# Editing a minibinder against a Mollyvirus RNA ligase superfamily protein

The target is a 2'-5' RNA ligase superfamily protein from Mollyvirus.

Target sequence: MLDLMMFNYSSHIWTDTWAELINQDDLHPEEGIESDPHTTILYGVHEEVHGDDVLRAMPDTVKGMEIIVSTLSYFDNPNFDVLKFEIDDDKLKELHELVKSSFPHTLSFPDYKPHITVAYLKKGRAQKYIDMWADGYPPLTFYPTGLTYSNSDKSKTTTTW

Starting binder, 63 residues: QSPKLFPEIFRLLAELQAEEHKLFQMLEENSEKFTEEEKEEIREEFYKKAREEFREFVKRYRQ

In silico complex, binder last:
């Protein structure tokens, strides 16, 4: 089991928005709209690492970061579609590399592909939302509200700003 | 099916998140002036107003 560092976003504005925009029949009945919007910075920090050390290593500039998204996509899996925004942000990649280079870790994937999960949909339901977005919607800016370090036992330390 | 609401709703979301960001910056810059309880109350009042504004906007579209 491995530890996780992530950005958090406001859940109220996020959740209320998607509850009004997504057809209720498209939602996966058990998973639904993501109730805790976040972006993983690094999954894979080894369990012996203390979360306070990782949080302390984060630069003060994280408090002013802007996360710009312009592409909606999905992950296909056996049980549901995972609707998500893709992030292409150099400062976020630098932060990922900072944690990766500073702490012992094991990566599950060779490439870092940051995202913000919107909702879990019934299989086959994500594409229509992706098509609607692809009609030229402008980029959106999200502002992290804090950082969370999640230990492998699910205990968490959160810094909110 | 018309997605006209989609772009305007995202603009509103972006505006509300920008306002949230400015509020969080103010609380951080003045951190010593507020207890954690006071900060939470200020944030909760912001979210209450933001949700109300958002719901009224969507309700008008669905009329």
């Amino acid at each position: 089991m491995l530890d996780l560092m992530m950005f958090n976003y406001s859940s109220h504005i996020w959740t209320d928005t998607w509850a009004e925009l997504i057809n209720q029949d498209d939602l996966h009945p058990e998973e639904g709209i993501e109730s805790d919007p976040h972006t993983t910075i690094l999954y894979g920090v080894h369990e012996e690492v203390h979360g306070d050390d990782v949080l302390r290593a984060m630069p003060d500039t994280v408090k002013g970061m802007e996360i710009i998204v312009s592409t909606l996509s999905y992950f296909d899996n056996p049980n549901f579609d995972v609707l998500k925004f893709e992030i292409d942000d150099d400062k976020l990649k630098e932060l990922h590399e900072l944690v990766k280079s500073s702490f012992p870790h094991t990566l599950s994937f060779p490439d870092y592909k940051p995202h913000i999960t919107v909702a879990y949909l019934k299989k086959g339901r994500a594409q229509k939302y992706i098509d609607m977005w692809a009609d030229g919607y402008p980029p959106l800016t999200f502002y992290p509200t804090g950082l969370t370090y999640s230990n492998s036992d699910k205990s968490k330390t959160t810094t909110t700003w | 099916q018309s997605p006209k609401l989609f772009p305007e709703i995202f603009r509103l979301l972006a505006e509300l998140q920008a306002e949230e960001h400015k509020l969080f910056q103010m609380l951080e810059e003045n951190s010593e002036k507020f207890t954690e309880e006071e900060k939470e109350e200020i944030r909760e009042e912001f979210y209450k107003k933001a949700r109300e504004e958002f719901r009224e906007f969507v309700k008008r579209y669905r009329q």

Every structure and verdict here comes from computational prediction, not from measurement.

## Pro3 to Lys and Glu20 to Asp

Is this binder improved by Pro3 to Lys with Glu20 to Asp?

Prediction: It appears not; nothing changes. Both edits lie in the binder's first helix, one adding a positive charge and the other shortening an acid. Neither mutant nor starting design docks convincingly, so there are no contacts to compare. The starting design remains the template, the best design so far, on which each mutant is built.

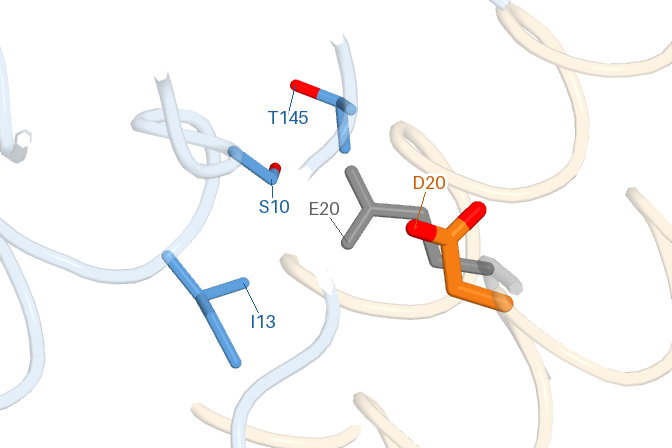
Binder Glu20 to Asp near target Ser10, Ile13 and Thr145, with the old side chain gray, the new one orange and target residues blue. Each close-up shows one of several predicted models, with close polar atoms joined by dashes; the text follows the consensus of the predictions, so the two can differ.

## Phe6 to Asn

Is the Phe6 to Asn mutant better, worse or the same as the template?

Prediction: The same. A small polar amide replaces an aromatic ring in the first helix, and the binder's placement stays uncertain.

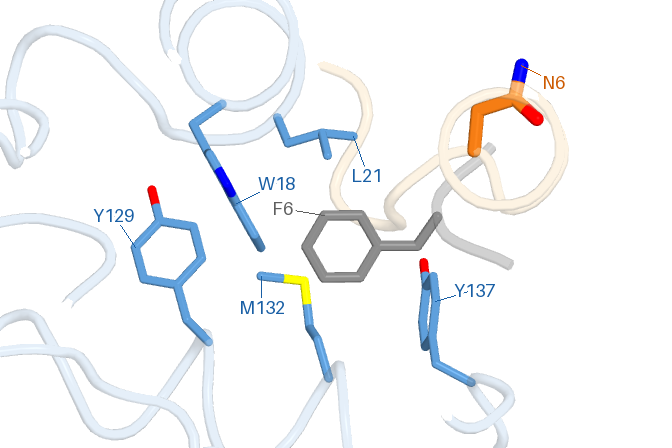
Binder Phe6 to Asn near target Trp18, Leu21, Met132 and Tyr137.

## Phe10 to Trp

Is Phe10 to Trp worth making?

Prediction: Not for binding; no change is expected. The template's Phe10, in the first helix, has no reliable placement, whereas the tryptophan rests against target Phe85, Trp133 and Leu140. These contacts bring no overall gain, and the edit is dropped.

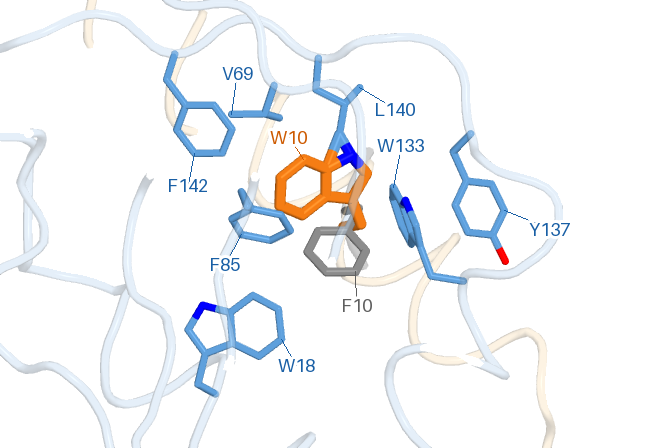
Binder Phe10 to Trp near target Phe85, Trp133 and Leu140.

## Gln1 to Met and Pro7 to Lys

What do Gln1 to Met and Pro7 to Lys do to complex formation?

Prediction: Complex formation is favored. Where docking was uncertain, the binder's terminal Met1 now meets target Leu21, and Lys7 lies against target Tyr137, with a backbone hydrogen bond between them. Methionine adds greasy surface, and removing proline may steady the first helix, but their contributions cannot be separated. Both edits enter the template.

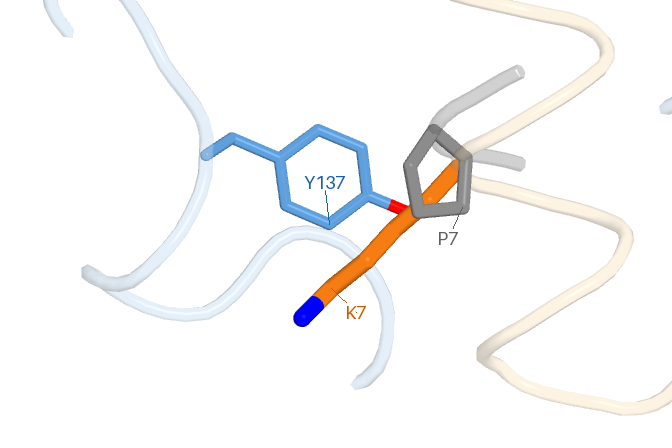
Binder Pro7 to Lys beside target Tyr137.

## Gln17 to Arg

Is Gln17 to Arg expected to increase affinity?

Prediction: No; no change is expected. Midway along the first helix, the glutamine touches target Phe142. The longer arginine instead contacts target Ser10 and Tyr143 and hydrogen-bonds to the backbone of Ser10 and His12. Binder Pro3 gains a backbone hydrogen bond to target Tyr137, while binder Leu13 loses target Thr17. The gains and losses may cancel, and Gln17 stays.

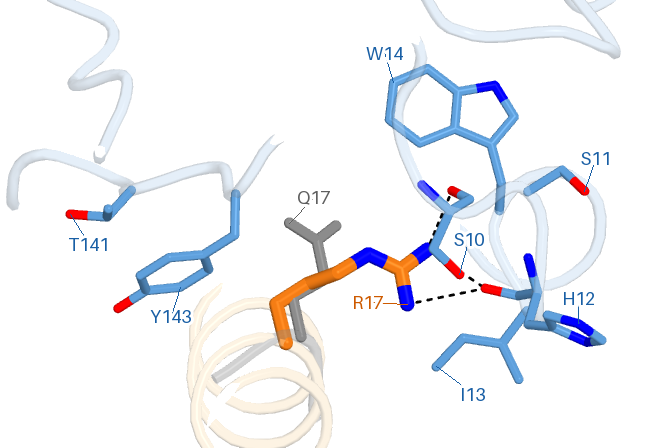
Binder Gln17 to Arg near target Ser10, His12 and Tyr143.

## His21 to Ile and Phe46 to Leu

Is the binder improved by His21 to Ile with Phe46 to Leu?

Prediction: It appears not; binding worsens. In the template, His21 leans on target Tyr143, and Phe46, in the second helix, grazes target Ile13. With both rings replaced, the binder no longer docks reliably. Either edit could be responsible, and neither is kept.

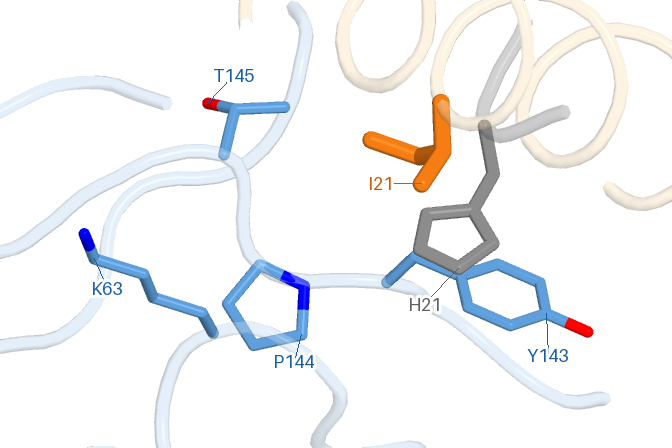
Binder His21 to Ile near target Lys63 and Tyr143.

## Glu20 to Ala

Does Glu20 to Ala make binding better, worse or the same?

Prediction: The same. The binder's glutamate hydrogen-bonds to target Ser10, while alanine makes no lasting contact. Elsewhere, binder Leu13 reaches target Phe142, binder Arg55 forms a salt bridge with target Asp16, and binder Phe54 loses target Glu20. The hydrogen bond seems dispensable, but the template is unchanged.

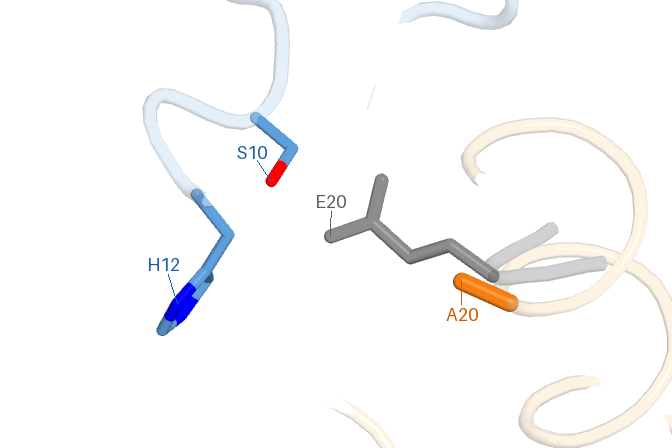
Binder Glu20 to Ala near target Ser10 and His12.

## Phe6 to Tyr

Would Phe6 to Tyr be worthwhile?

Prediction: Not for binding, which is expected to hold level. The phenylalanine sits among target Leu21, Met132, Trp133 and Tyr137. Tyrosine keeps Met132 and Trp133 and adds a hydrogen bond to the Met132 backbone. Binder Ala50 gains target Ile13, while binder Phe10 loses target Phe85. The new bond may only offset the lost packing, and Phe6 stays.

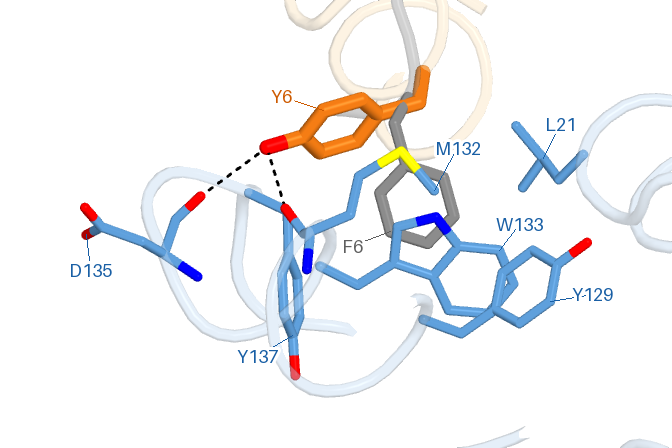
Binder Phe6 to Tyr near target Leu21, Met132, Trp133 and Tyr137.

## Arg62 to Lys

How does Arg62 to Lys affect complex formation?

Prediction: It is unaffected. At the end of the binder's second helix, either side chain forms a salt bridge with target Glu20, suggesting that either positive group serves. The template keeps arginine.

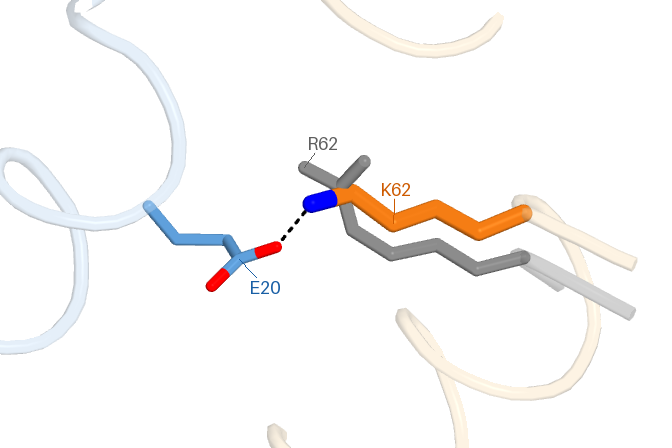
Binder Arg62 to Lys beside target Glu20.

## Phe10 to Ile

Should we expect Phe10 to Ile to raise affinity?

Prediction: Yes, a large increase is expected. The phenylalanine contacts target Trp18, Phe85, Trp133, Tyr137 and Leu140. Isoleucine gives up the last two and picks up target Leu21. Its neighbors also reach further: binder Phe6 to target Leu72, and binder Leu13 to target Trp14 and Phe142.

A compact, branched side chain probably lets the helix settle better into this hydrophobic pocket. That fits the lack of gain from bulky tryptophan, although that mutant comes from an earlier template. Ile10 is carried forward.

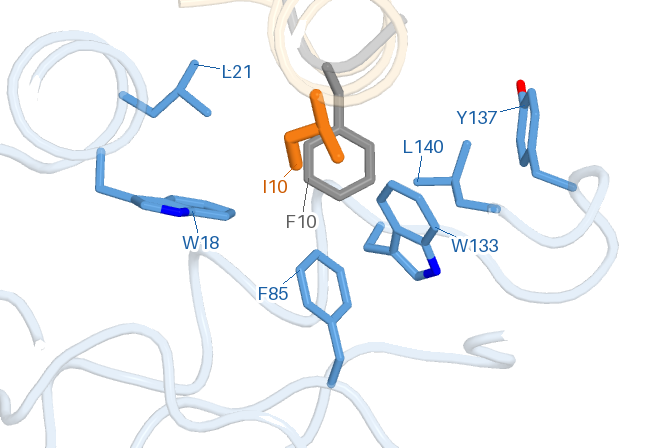
Binder Phe10 to Ile among target Trp18, Leu21, Phe85 and Trp133.

## Ser2 to Leu and His21 to Trp

Do Ser2 to Leu and His21 to Trp improve the binder?

Prediction: It appears not; binding weakens. In the binder's opening loop, Ser2 brushes target Met132, whereas leucine finds no stable partner. Trp21 keeps the histidine's contact with target Tyr143 and adds target Gly64. An unpartnered leucine or an oversized ring could be costly, but the contacts do not settle which. Both edits are dropped.

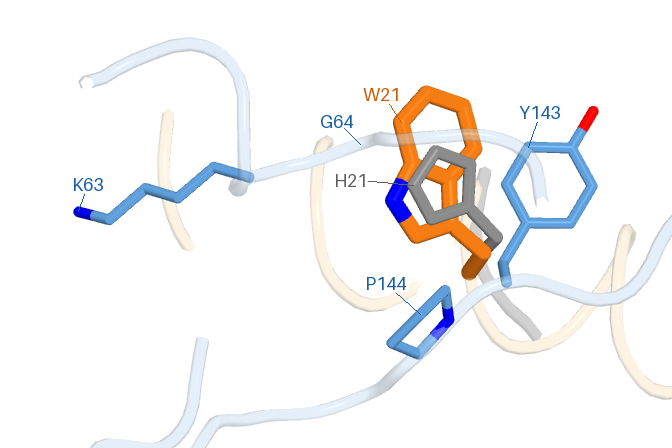
Binder His21 to Trp near target Gly64 and Tyr143.

## His21 to Leu and Arg51 to Leu

Is the mutant with His21 to Leu and Arg51 to Leu better, worse or the same?

Prediction: Worse. Leu21 still touches target Tyr143. In the second helix, Arg51 lies against target Ile13 and hydrogen-bonds to the backbone of target His12. Leucine keeps Ile13, loses that bond and meets target Asp16, a poor partner for a greasy side chain. Contact with target Leu140 also passes from binder Ala14 to Ile10. Neither edit can be blamed alone, and neither is kept.

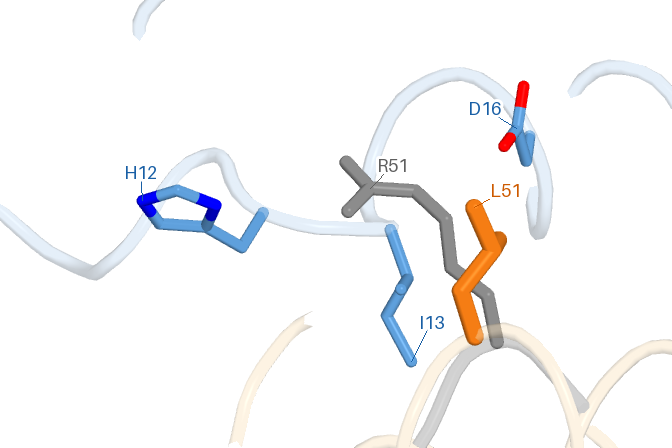
Binder Arg51 to Leu near target His12, Ile13 and Asp16.

## Arg51 to Lys

Is there anything to gain from Arg51 to Lys?

Prediction: Not in binding; no change is expected. Lysine keeps the contact with target Ile13 and loses the hydrogen bond to target His12. Losing that bond is therefore unlikely to explain the previous mutant's decline by itself. Arg51 stays.

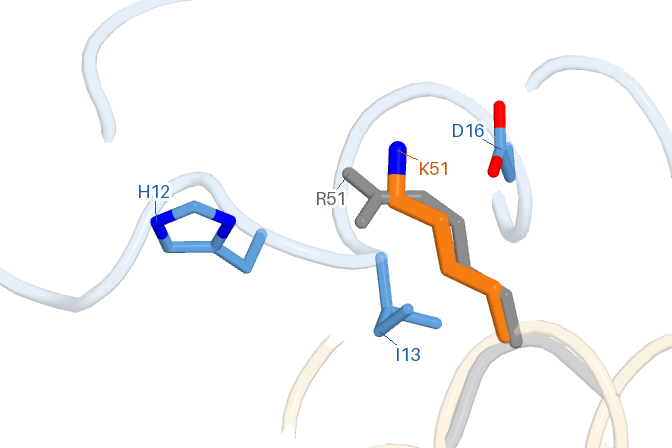
Binder Arg51 to Lys near target His12, Ile13 and Asp16.

## Pro3 to Asn

What happens to complex formation with Pro3 to Asn?

Prediction: It is left as it was. At the start of the first helix, both residues touch target Met132, so this contact seems not to need the proline ring. The edit is not adopted.

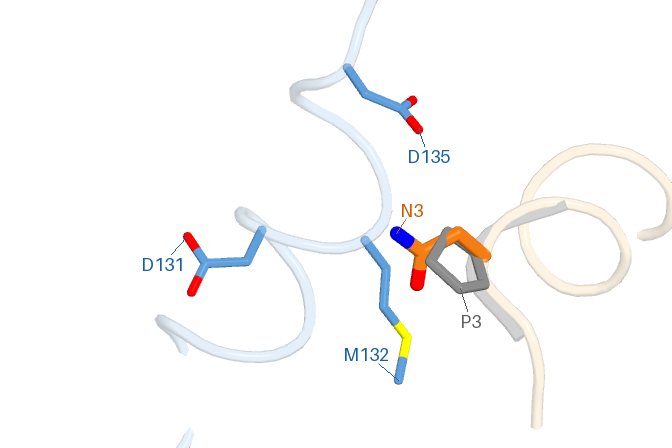
Binder Pro3 to Asn near target Asp131, Met132 and Asp135.

## Ala14 to Thr

Is higher affinity expected from Ala14 to Thr?

Prediction: No; it should stay about level. Both residues reach target Leu140 and Phe142 from the first helix. Binder Lys7 gains a hydrogen bond to the backbone of target Gly136, while binder Leu13 loses target Phe142. The extra bulk seems merely tolerated, and Ala14 stays.

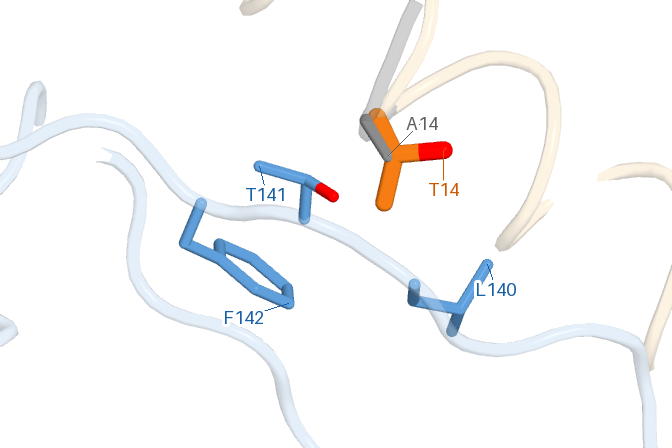
Binder Ala14 to Thr near target Leu140 and Phe142.

## Lys7 to Phe

Is the binder improved by Lys7 to Phe?

Prediction: It appears so. The lysine lies against target Trp133 and Tyr137. Phenylalanine keeps both and extends to target Pro138 and Leu140, a nonpolar patch that probably suits a ring better than a charged chain. Binder Lys4 also gains a backbone hydrogen bond to target Tyr137, binder Ile10 reaches target Leu140, and binder Gln17 meets target Ser10. Phe7 joins the template.

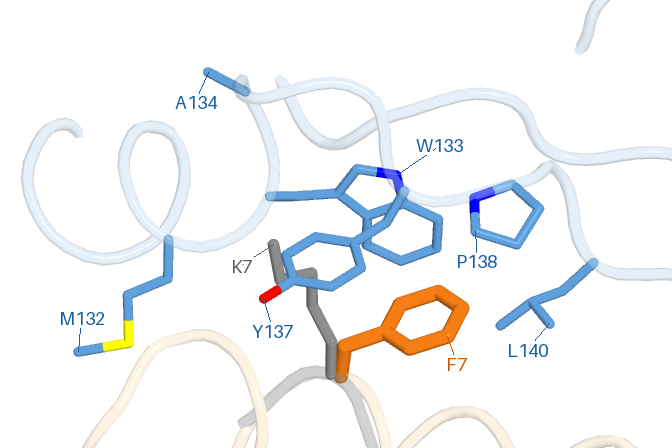
Binder Lys7 to Phe near target Trp133, Tyr137, Pro138 and Leu140.

## What this target wants from a binder

The best design carries Gln1 to Met, Pro7 to Phe (by way of Lys) and Phe10 to Ile. It is predicted to bind far better than the starting design, with a confidently modelled interface.

Final binder: MSPKLFFEIIRLLAELQAEEHKLFQMLEENSEKFTEEEKEEIREEFYKKAREEFREFVKRYRQ

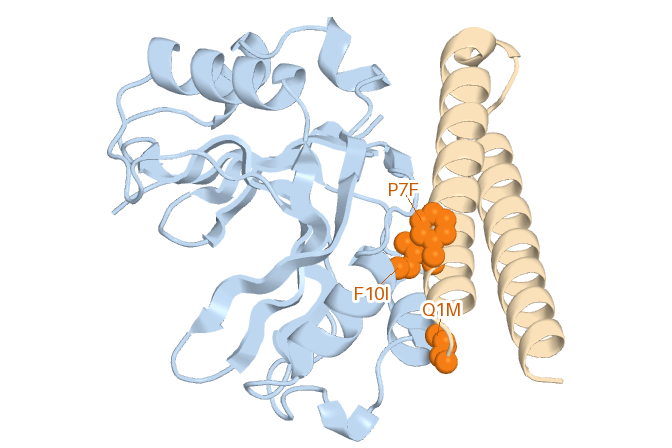
The final complex, with the target pale blue, the binder pale orange and side chains that differ from the start as orange spheres.

The predictions favor a hydrophobic face on the binder's first helix, with side chains sized to their sites. Position 10 prefers compact isoleucine to phenylalanine in the pocket of target Trp18, Leu21, Phe85, Trp133 and Leu140. Position 7 prefers an aromatic ring against target Trp133, Tyr137, Pro138 and Leu140. Binder Met1, Phe6 and Ile9 surround target Leu21, while binder Leu13 and a small residue at 14 cover target Phe142.

The second helix supplies binder Tyr47, Arg51 and Phe54 along target His12 to Thr17, and a positive charge at 62 for target Glu20. Binder Glu28 pairs with target Lys63. Arginine and lysine fare alike at 51 and 62, and extra hydrogen bonds from 6 or 17 bring no predicted gain.

The predictions also favor keeping binder His21 against target Tyr143. Every mutant replacing it with a hydrophobic residue fares worse, though each carries a second edit. Such swaps are best avoided, as is an aromatic ring at position 10.